The target was peptide deformylase from Roseobacteraceae.

Target sequence: MAGVRSMIRTMREILTILEHPHPCLRTVCAPAKGEVNGLIRGMFDAMYRAPGRGLAAPQVGEPIRLFVMDPSWRDGLPDPRVFVNPEIVARQGHQVNEEACLSIPGTTRRLERARRVVLAYDGRNGRRQESFEGFVAAIVQHEVDHLDGVLILDHPQAA

Starting minibinder sequence: PTPVEITVQQLRKAAAEKDYIRLAAIMQDVVDGDLSSSSVFFLANQAVDLFYDNEVDDKDLTKEEQKALIELLKNAPDVENELIEELLN

Predicted complex (target, then binder):
């Protein structure tokens, strides 16, 4: 009989979060195509374990346009979200946040971001649009940057 | 604390005490209960991480413990896949 630990490893895709300066982090990602369910599950596992509130596929070595987030799980209010082929189509306003990156351990940067974004992404029945503001909008912009090979190191420091 | 936070504390306590029958029972109650699919997905992830982090060895488990955990782990992929399919819609 297979052991419990062996069953866990068989049921889960164990992903390693790549660290700067790994070249995958600088890749402009290709559109996501085909089935991505196993990758999504593994990305959530890696994100929660780290711990983090967002994770983009290139950070786990998959250069496709896909990211996951859960902005509120650390407040006891899990809200897992998945965005396939995301594109920011509108930006409004400004905010400054301290941002960290799971791929650059021990580093934080004060960055200016749009306060509100509109994100287009793939749903099963066609493209969707959704608005995000504040902290969650900052997560969305951070993860979309990863899909274009952009790191927090590339942004000017804000005051 | 939220119901999710209470459940995480219960899972962590059971894992710390190596009470795997109780751990499996807690997760069965989560799966059968009234929490949102997002909460169930997150709690399943946390329960599996506790086994992984505790480096559970099958040799340290009774036959009854092994059976309970194997049954839980057969159901966890179905719960996770259902949430992921919802998110992709």
């Amino acid at each position: 009989m297979a052991g419990v630990r062996s069953m866990i490893r068989t049921m889960r895709e164990i992903l390693t979060i790549l660290e700067h300066p790994h070249p995958c982090l600088r890749t402009v990602c290709a559109p996501a195509k085909g089935e991505v369910n196993g990758l999504i599950r593994g990305m959530f596992d890696a994100m929660y374990r780290a711990p983090g509130r967002g994770l983009a596929a290139p950070q786990v070595g998959e250069p496709i346009r896909l990211f996951v987030m859960d902005p509120s799980w650390r407040d006891g209010l899990p809200d897992p979200r998945v965005f396939v082929n995301p594109e920011i189509v509108a930006r409004q306003g400004h905010q400054v946040n301290e941002e960290a990156c799971l791929s650059i351990p021990g580093t934080t940067r004060r960055l200016e971001r749009a306060r509100r974004v509109v994100l287009a992404y793939d749903g099963r029945n066609g493209r969707r649009q959704e608005s995000f503001e504040g902290f969650v909008a900052a997560i969305v912009q951070h993860e979309v940057d990863h899909l274009d090979g952009v790191l927090i190191l590339d942004h000017p420091q804000a005051a | 604390p939220t119901p999710v936070e209470i459940t995480v504390q219960q899972l962590r306590k059971a894992a710390a005490e190596k009470d795997y029958i109780r751990l499996a029972a807690i997760m069965q109650d989560v799966v059968d209960g009234d929490l949102s699919s997002s909460s169930v997905f997150f709690l399943a992830n946390q329960a599996v991480d506790l086994f992984y982090d505790n480096e559970v060895d099958d040799k340290d488990l009774t036959k009854e413990e092994q059976k309970a955990l194997i049954e839980l782990l057969k159901n966890a992929p179905d719960v996770e896949n259902e949430l992921i399919e919802e998110l992709l819609n």

All structures and effects on binding described here were computed predictions, not measurements.

## Step 1: V4W

V4W replaced a valine in binder helix 1 that rested against target Pro78. Versus the parent, the variant was predicted to be a far weaker binder and was dropped. The tryptophan kept that contact and hydrogen-bonded to the target's Gly76 backbone, but binder Thr2 lost its hold on Gly76, and binder Asn45 lost its bond to target Asp45. The bulky ring probably shifted the binder's seating.

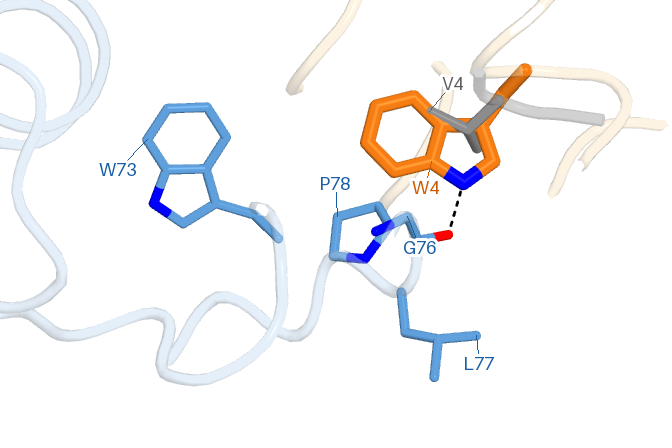
V4W (old side chain gray, new orange) with target Trp73, Gly76, Leu77 and Pro78 (blue). Here and below, any dashes link polar atoms that lie close in one sampled model; a bond that most other predictions lack is treated as absent in the text.

## Step 2: F51L

F51L changed a phenylalanine in binder helix 3 that touched target Ile8. With F51L, the binder was predicted to grip the target better, and it became the parent. Leucine still met Ile8, while binder Val48 moved from Ile8 to target Met11, and binder Tyr52 gained target Arg12 and Ile14. The smaller side chain may have let the helix settle more snugly.

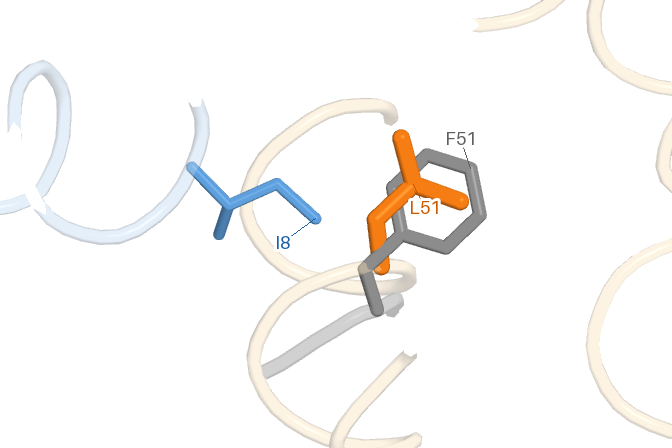
F51L with target Ile8.

## Step 3: T2S

T2S altered a binder loop threonine that lay against target Gly76 and hydrogen-bonded to its backbone. The mutation left predicted affinity about as it was and was not kept. Serine preserved the bond without the packing, suggesting that threonine's methyl group added little.

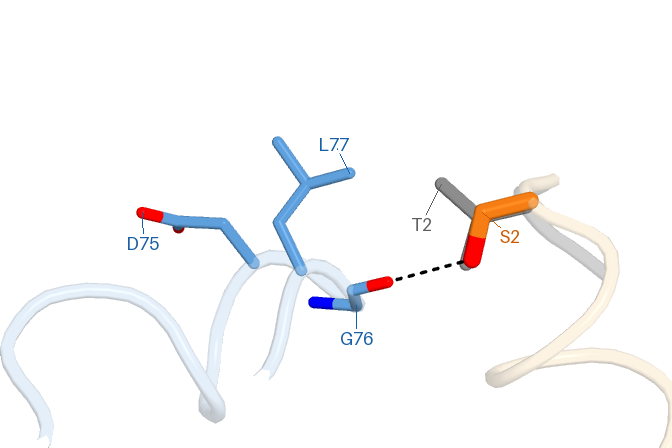
T2S with target Asp75, Gly76 and Leu77.

## Step 4: N45M

N45M replaced an asparagine in binder helix 3 that hydrogen-bonded to target Asp45. The computed call was better binding, and N45M was carried forward. Methionine lay across target Phe44, Asp45 and Tyr48, and its backbone bonded to target Arg12. Covering this aromatic patch with a flexible, nonpolar side chain was probably worth more than the original polar contact.

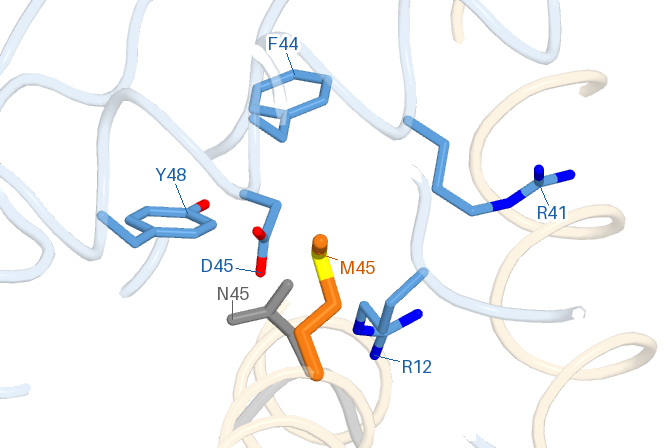
N45M with target Arg12, Arg41, Phe44, Asp45 and Tyr48.

## Step 5: E5Q

E5Q neutralized a glutamate in binder helix 1 that touched target Gly76. Against the target, the variant was predicted to perform on par with the parent, which was retained. Glutamine made the same contact, so the charge seemed dispensable.

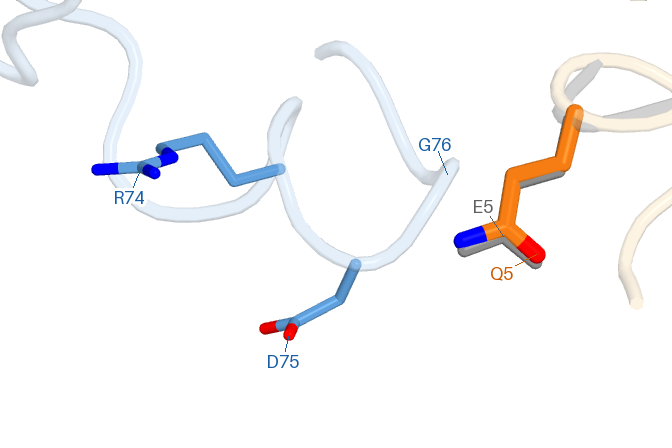
E5Q with target Arg74, Asp75 and Gly76.

## Step 6: P77D

P77D replaced a proline in binder helix 4 that sat against target Met11. Versus the parent, the variant was modelled as the stronger binder and took its place. Aspartate kept the Met11 contact and formed a salt bridge with target Arg41. Either that charge pair or the removal of proline, which cannot donate a helical backbone hydrogen bond, could have helped; this step alone did not separate them.

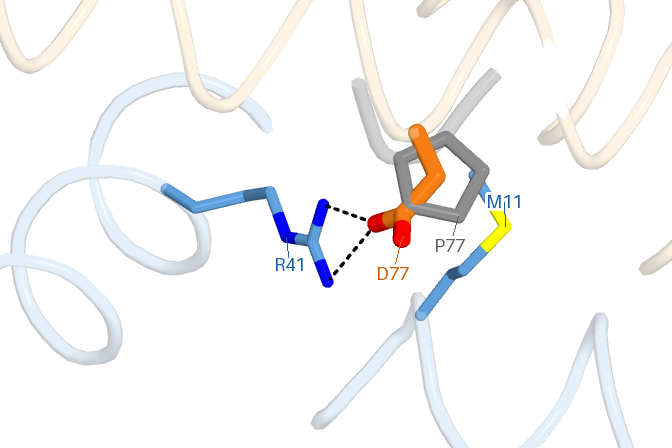
P77D with target Met11 and Arg41.

## Step 7: N89E

N89E changed the binder's C-terminal residue, whose backbone hydrogen-bonded to target Arg124 and Arg128. With N89E, the predicted grip was about the same, and the parent stayed. Both bonds persisted and no salt bridge appeared, consistent with a contact made by the main chain.

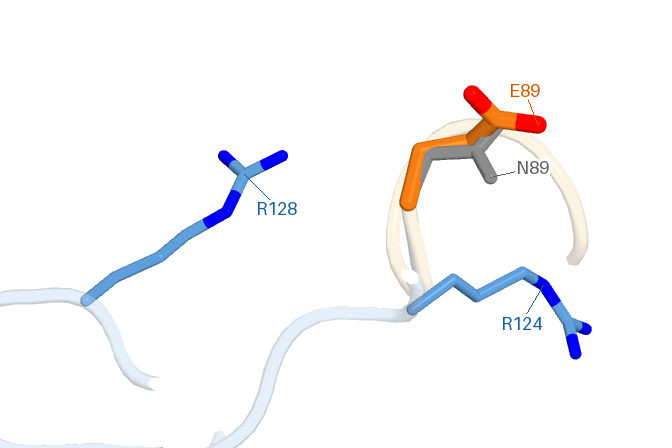
N89E with target Arg124 and Arg128.

## Step 8: D77Q

D77Q replaced the binder's helix 4 aspartate that touched target Met11 and paired with target Arg41. It left expected affinity essentially unchanged and was set aside. Glutamine still touched Met11, but the salt bridges to Arg41 from both this position and binder Glu80 disappeared. The gain from P77D therefore seemed to owe more to losing proline than to adding charge.

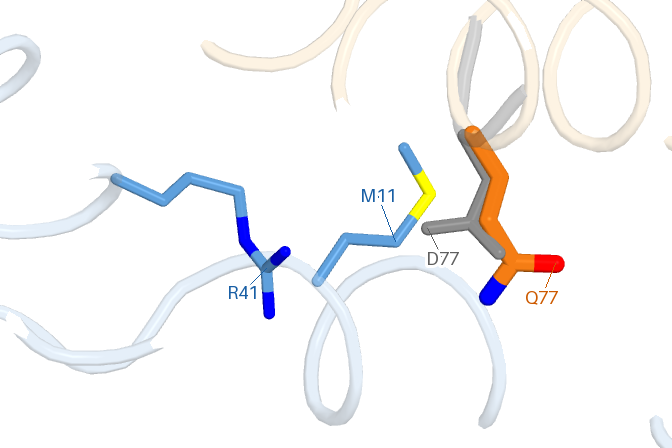
D77Q with target Met11 and Arg41.

## Step 9: D77M

D77M put a nonpolar side chain in place of the same aspartate, beside target Met11 and Arg41. The computed call was no difference, so aspartate remained. Methionine kept only the Met11 contact, again suggesting that the salt bridge was optional.

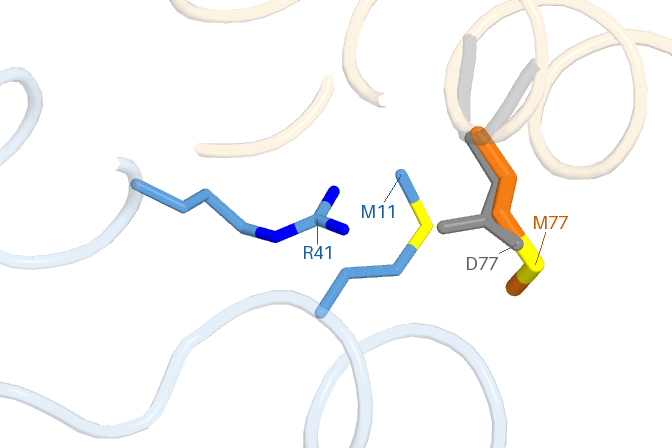
D77M with target Met11 and Arg41.

## Step 10: N81D

N81D changed an asparagine in binder helix 4 that hydrogen-bonded to target Arg41. Against the target, the variant's modelled performance matched the parent's, and it was not adopted. Aspartate turned the hydrogen bond into a salt bridge. The extra attraction may have been offset by the cost of stripping water from a charged group.

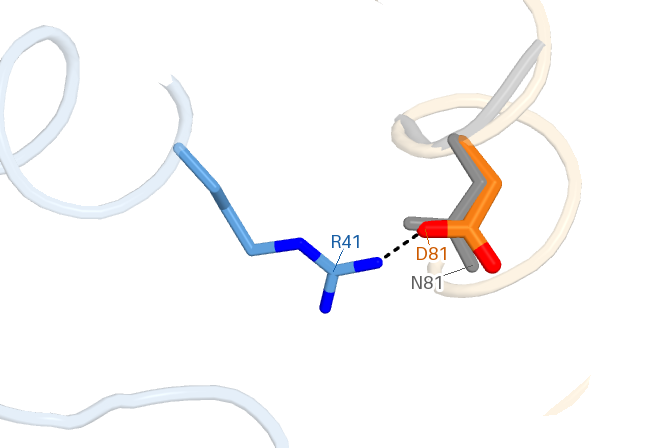
N81D with target Arg41.

## Step 11: A76M

A76M lengthened an alanine in binder helix 4 that only grazed target Met11. Versus the parent, the variant was predicted to be an equally good binder and was not kept. Methionine also made little contact with Met11, so the added length apparently buried little target surface.

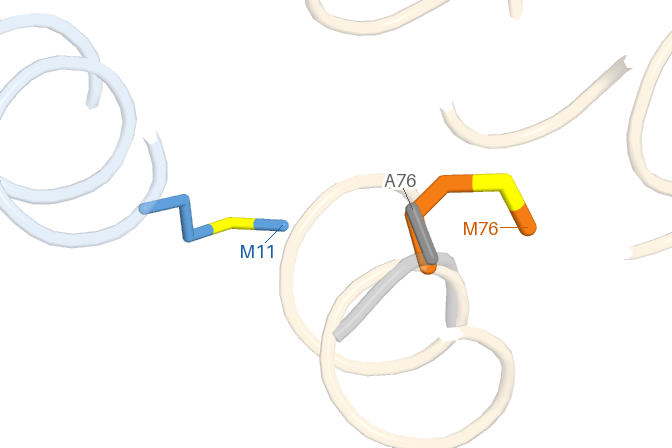
A76M with target Met11.

## Step 12: S39D

S39D replaced a serine in binder helix 3 that just brushed target Pro78. With S39D, the binder was expected to grip about as well, and the parent stood. Aspartate remained at the fringe of the interface. Elsewhere, binder Asn89 gained contacts with target Arg124, to no evident benefit.

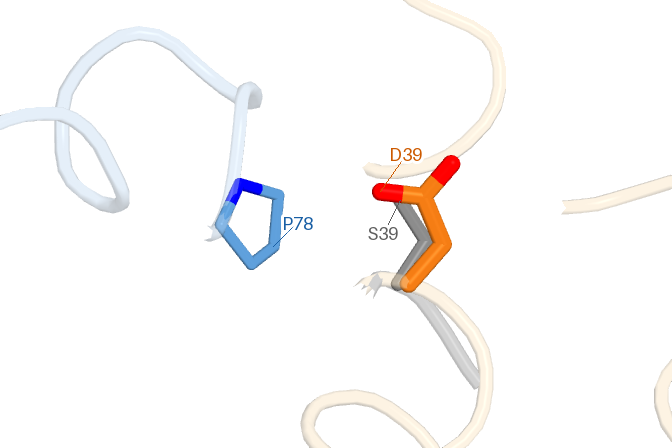
S39D with target Pro78.

## Step 13: E5Q

E5Q was tried again, now in the parent carrying P77D, where binder Glu5 still leaned on target Gly76. It left computed affinity much as it was, and glutamate stayed. Glutamine again preserved the contact, which probably depended on shape more than charge.

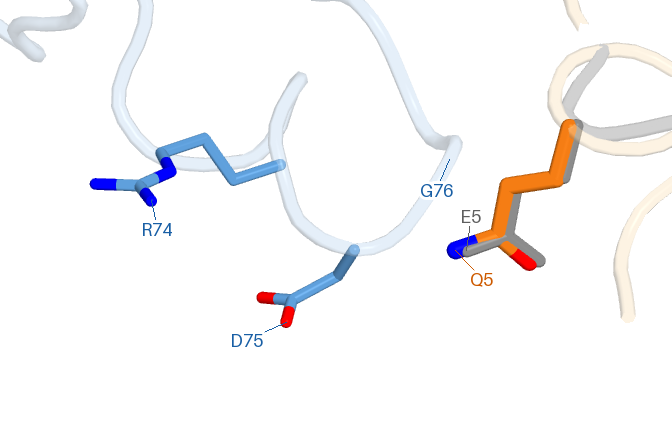
E5Q with target Arg74, Asp75 and Gly76.

## Step 14: D77F

D77F substituted an aromatic ring for the binder aspartate that contacted target Met11 and Arg41. The predicted call was no difference, and the parent was retained. Phenylalanine rested on Met11 without the salt bridge. Aspartate, glutamine, methionine and phenylalanine thus fared alike, which pointed to relief from proline in the helix as their shared advantage.

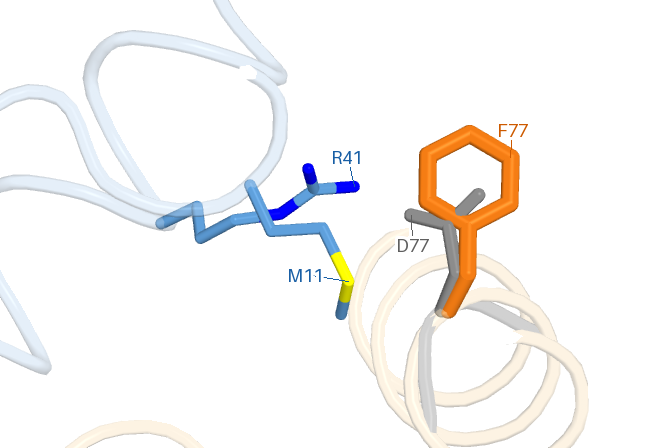
D77F with target Met11 and Arg41.

## Step 15: F42I

F42I replaced a phenylalanine in binder helix 3 that nestled among target Tyr48, Trp73 and Pro78. Against the target, the variant was computed to perform level with the parent and was not carried forward. Isoleucine reached all three residues, and binder Ser38 also came against Pro78. The site seemed to accept nonpolar bulk with or without a ring.

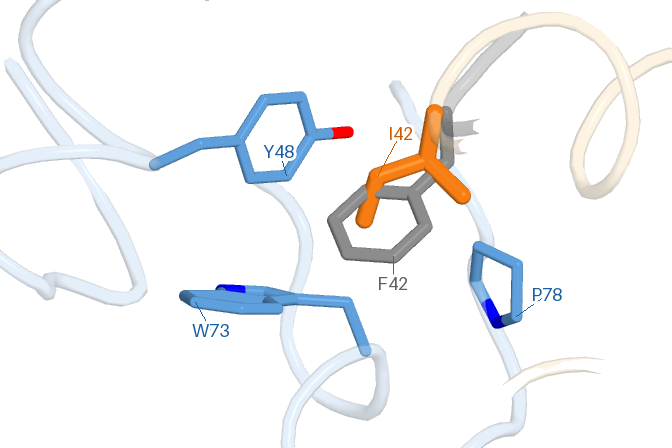
F42I with target Tyr48, Trp73 and Pro78.

## Step 16: N89Q

N89Q extended the binder's terminal asparagine, which held target Arg124 and Arg128 through its backbone. Versus the parent, the variant was expected to bind equally well, so asparagine stayed. Glutamine kept both bonds and added packing against Arg124. As with N89E, the side chain appeared to matter little.

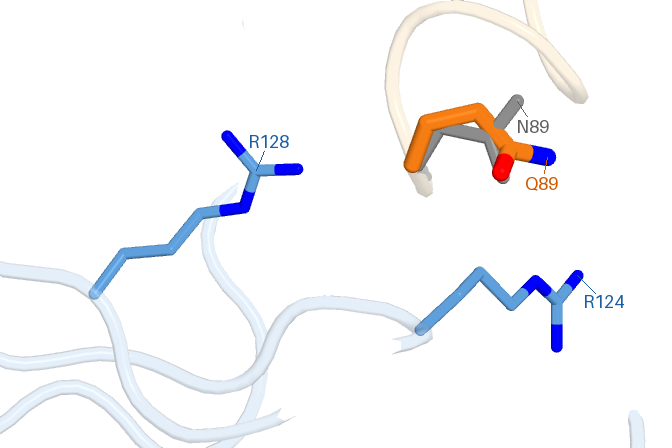
N89Q with target Arg124 and Arg128.

## Step 17: T2Y

T2Y enlarged the binder loop threonine that touched and hydrogen-bonded to target Gly76. With T2Y, the modelled grip was about the same, and the mutation was not kept. Tyrosine lost the bond but spread over target Asp75, Gly76 and Leu77, so broader packing may have compensated.

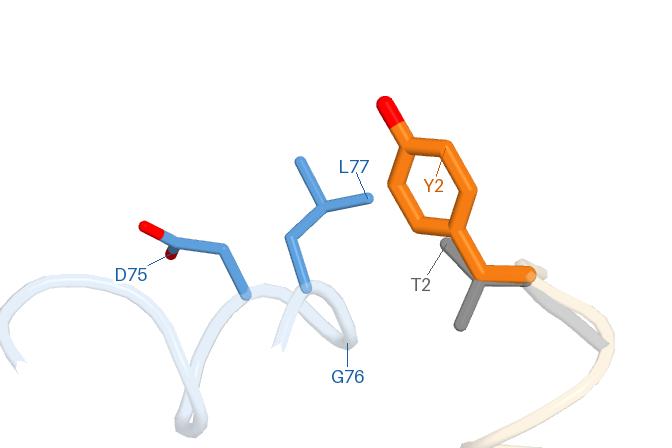
T2Y with target Asp75, Gly76 and Leu77.

## The best design

The best design carried F51L/N45M/P77D. It was predicted to bind far better than the starting design, and its interface was modelled with confidence.

Final sequence: PTPVEITVQQLRKAAAEKDYIRLAAIMQDVVDGDLSSSSVFFLAMQAVDLLYDNEVDDKDLTKEEQKALIELLKNADDVENELIEELLN

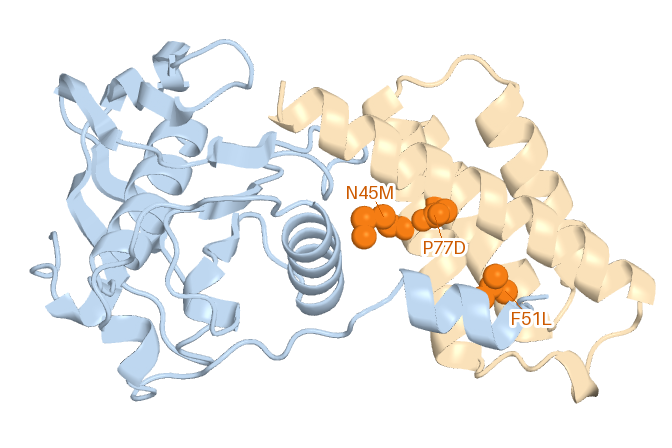
The final complex, with the target pale blue, the binder pale orange and the F51L/N45M/P77D side chains as orange spheres.

## What the predictions favored

Binder helices 3 and 4 carried most of the interface. The predictions favored nonpolar side chains over the target patch formed by Phe44, Tyr48, Trp73, Pro78 and Pro80: methionine rather than asparagine at binder position 45, and phenylalanine or isoleucine at 42, alongside binder Phe41 and Leu87. Against target Ile8, they preferred leucine to phenylalanine at binder position 51.

Binder Asp49, Asp53, Asp57, Glu80 and Glu85 paired with target arginines, while binder Val48, Leu73, Ile84 and Leu88 supplied further packing. Like Phe41 and Leu87, these were never varied, so their importance rested on the modelled structure alone. New negative charges at binder positions 39, 81 and 89 brought no predicted gain, and positions 2, 5 and 76 tolerated the mutations tried.

The predictions argued against tryptophan at binder position 4, where the compact valine fared far better beside target Pro78, and against proline at binder position 77, where charged, polar and nonpolar replacements all served about equally well.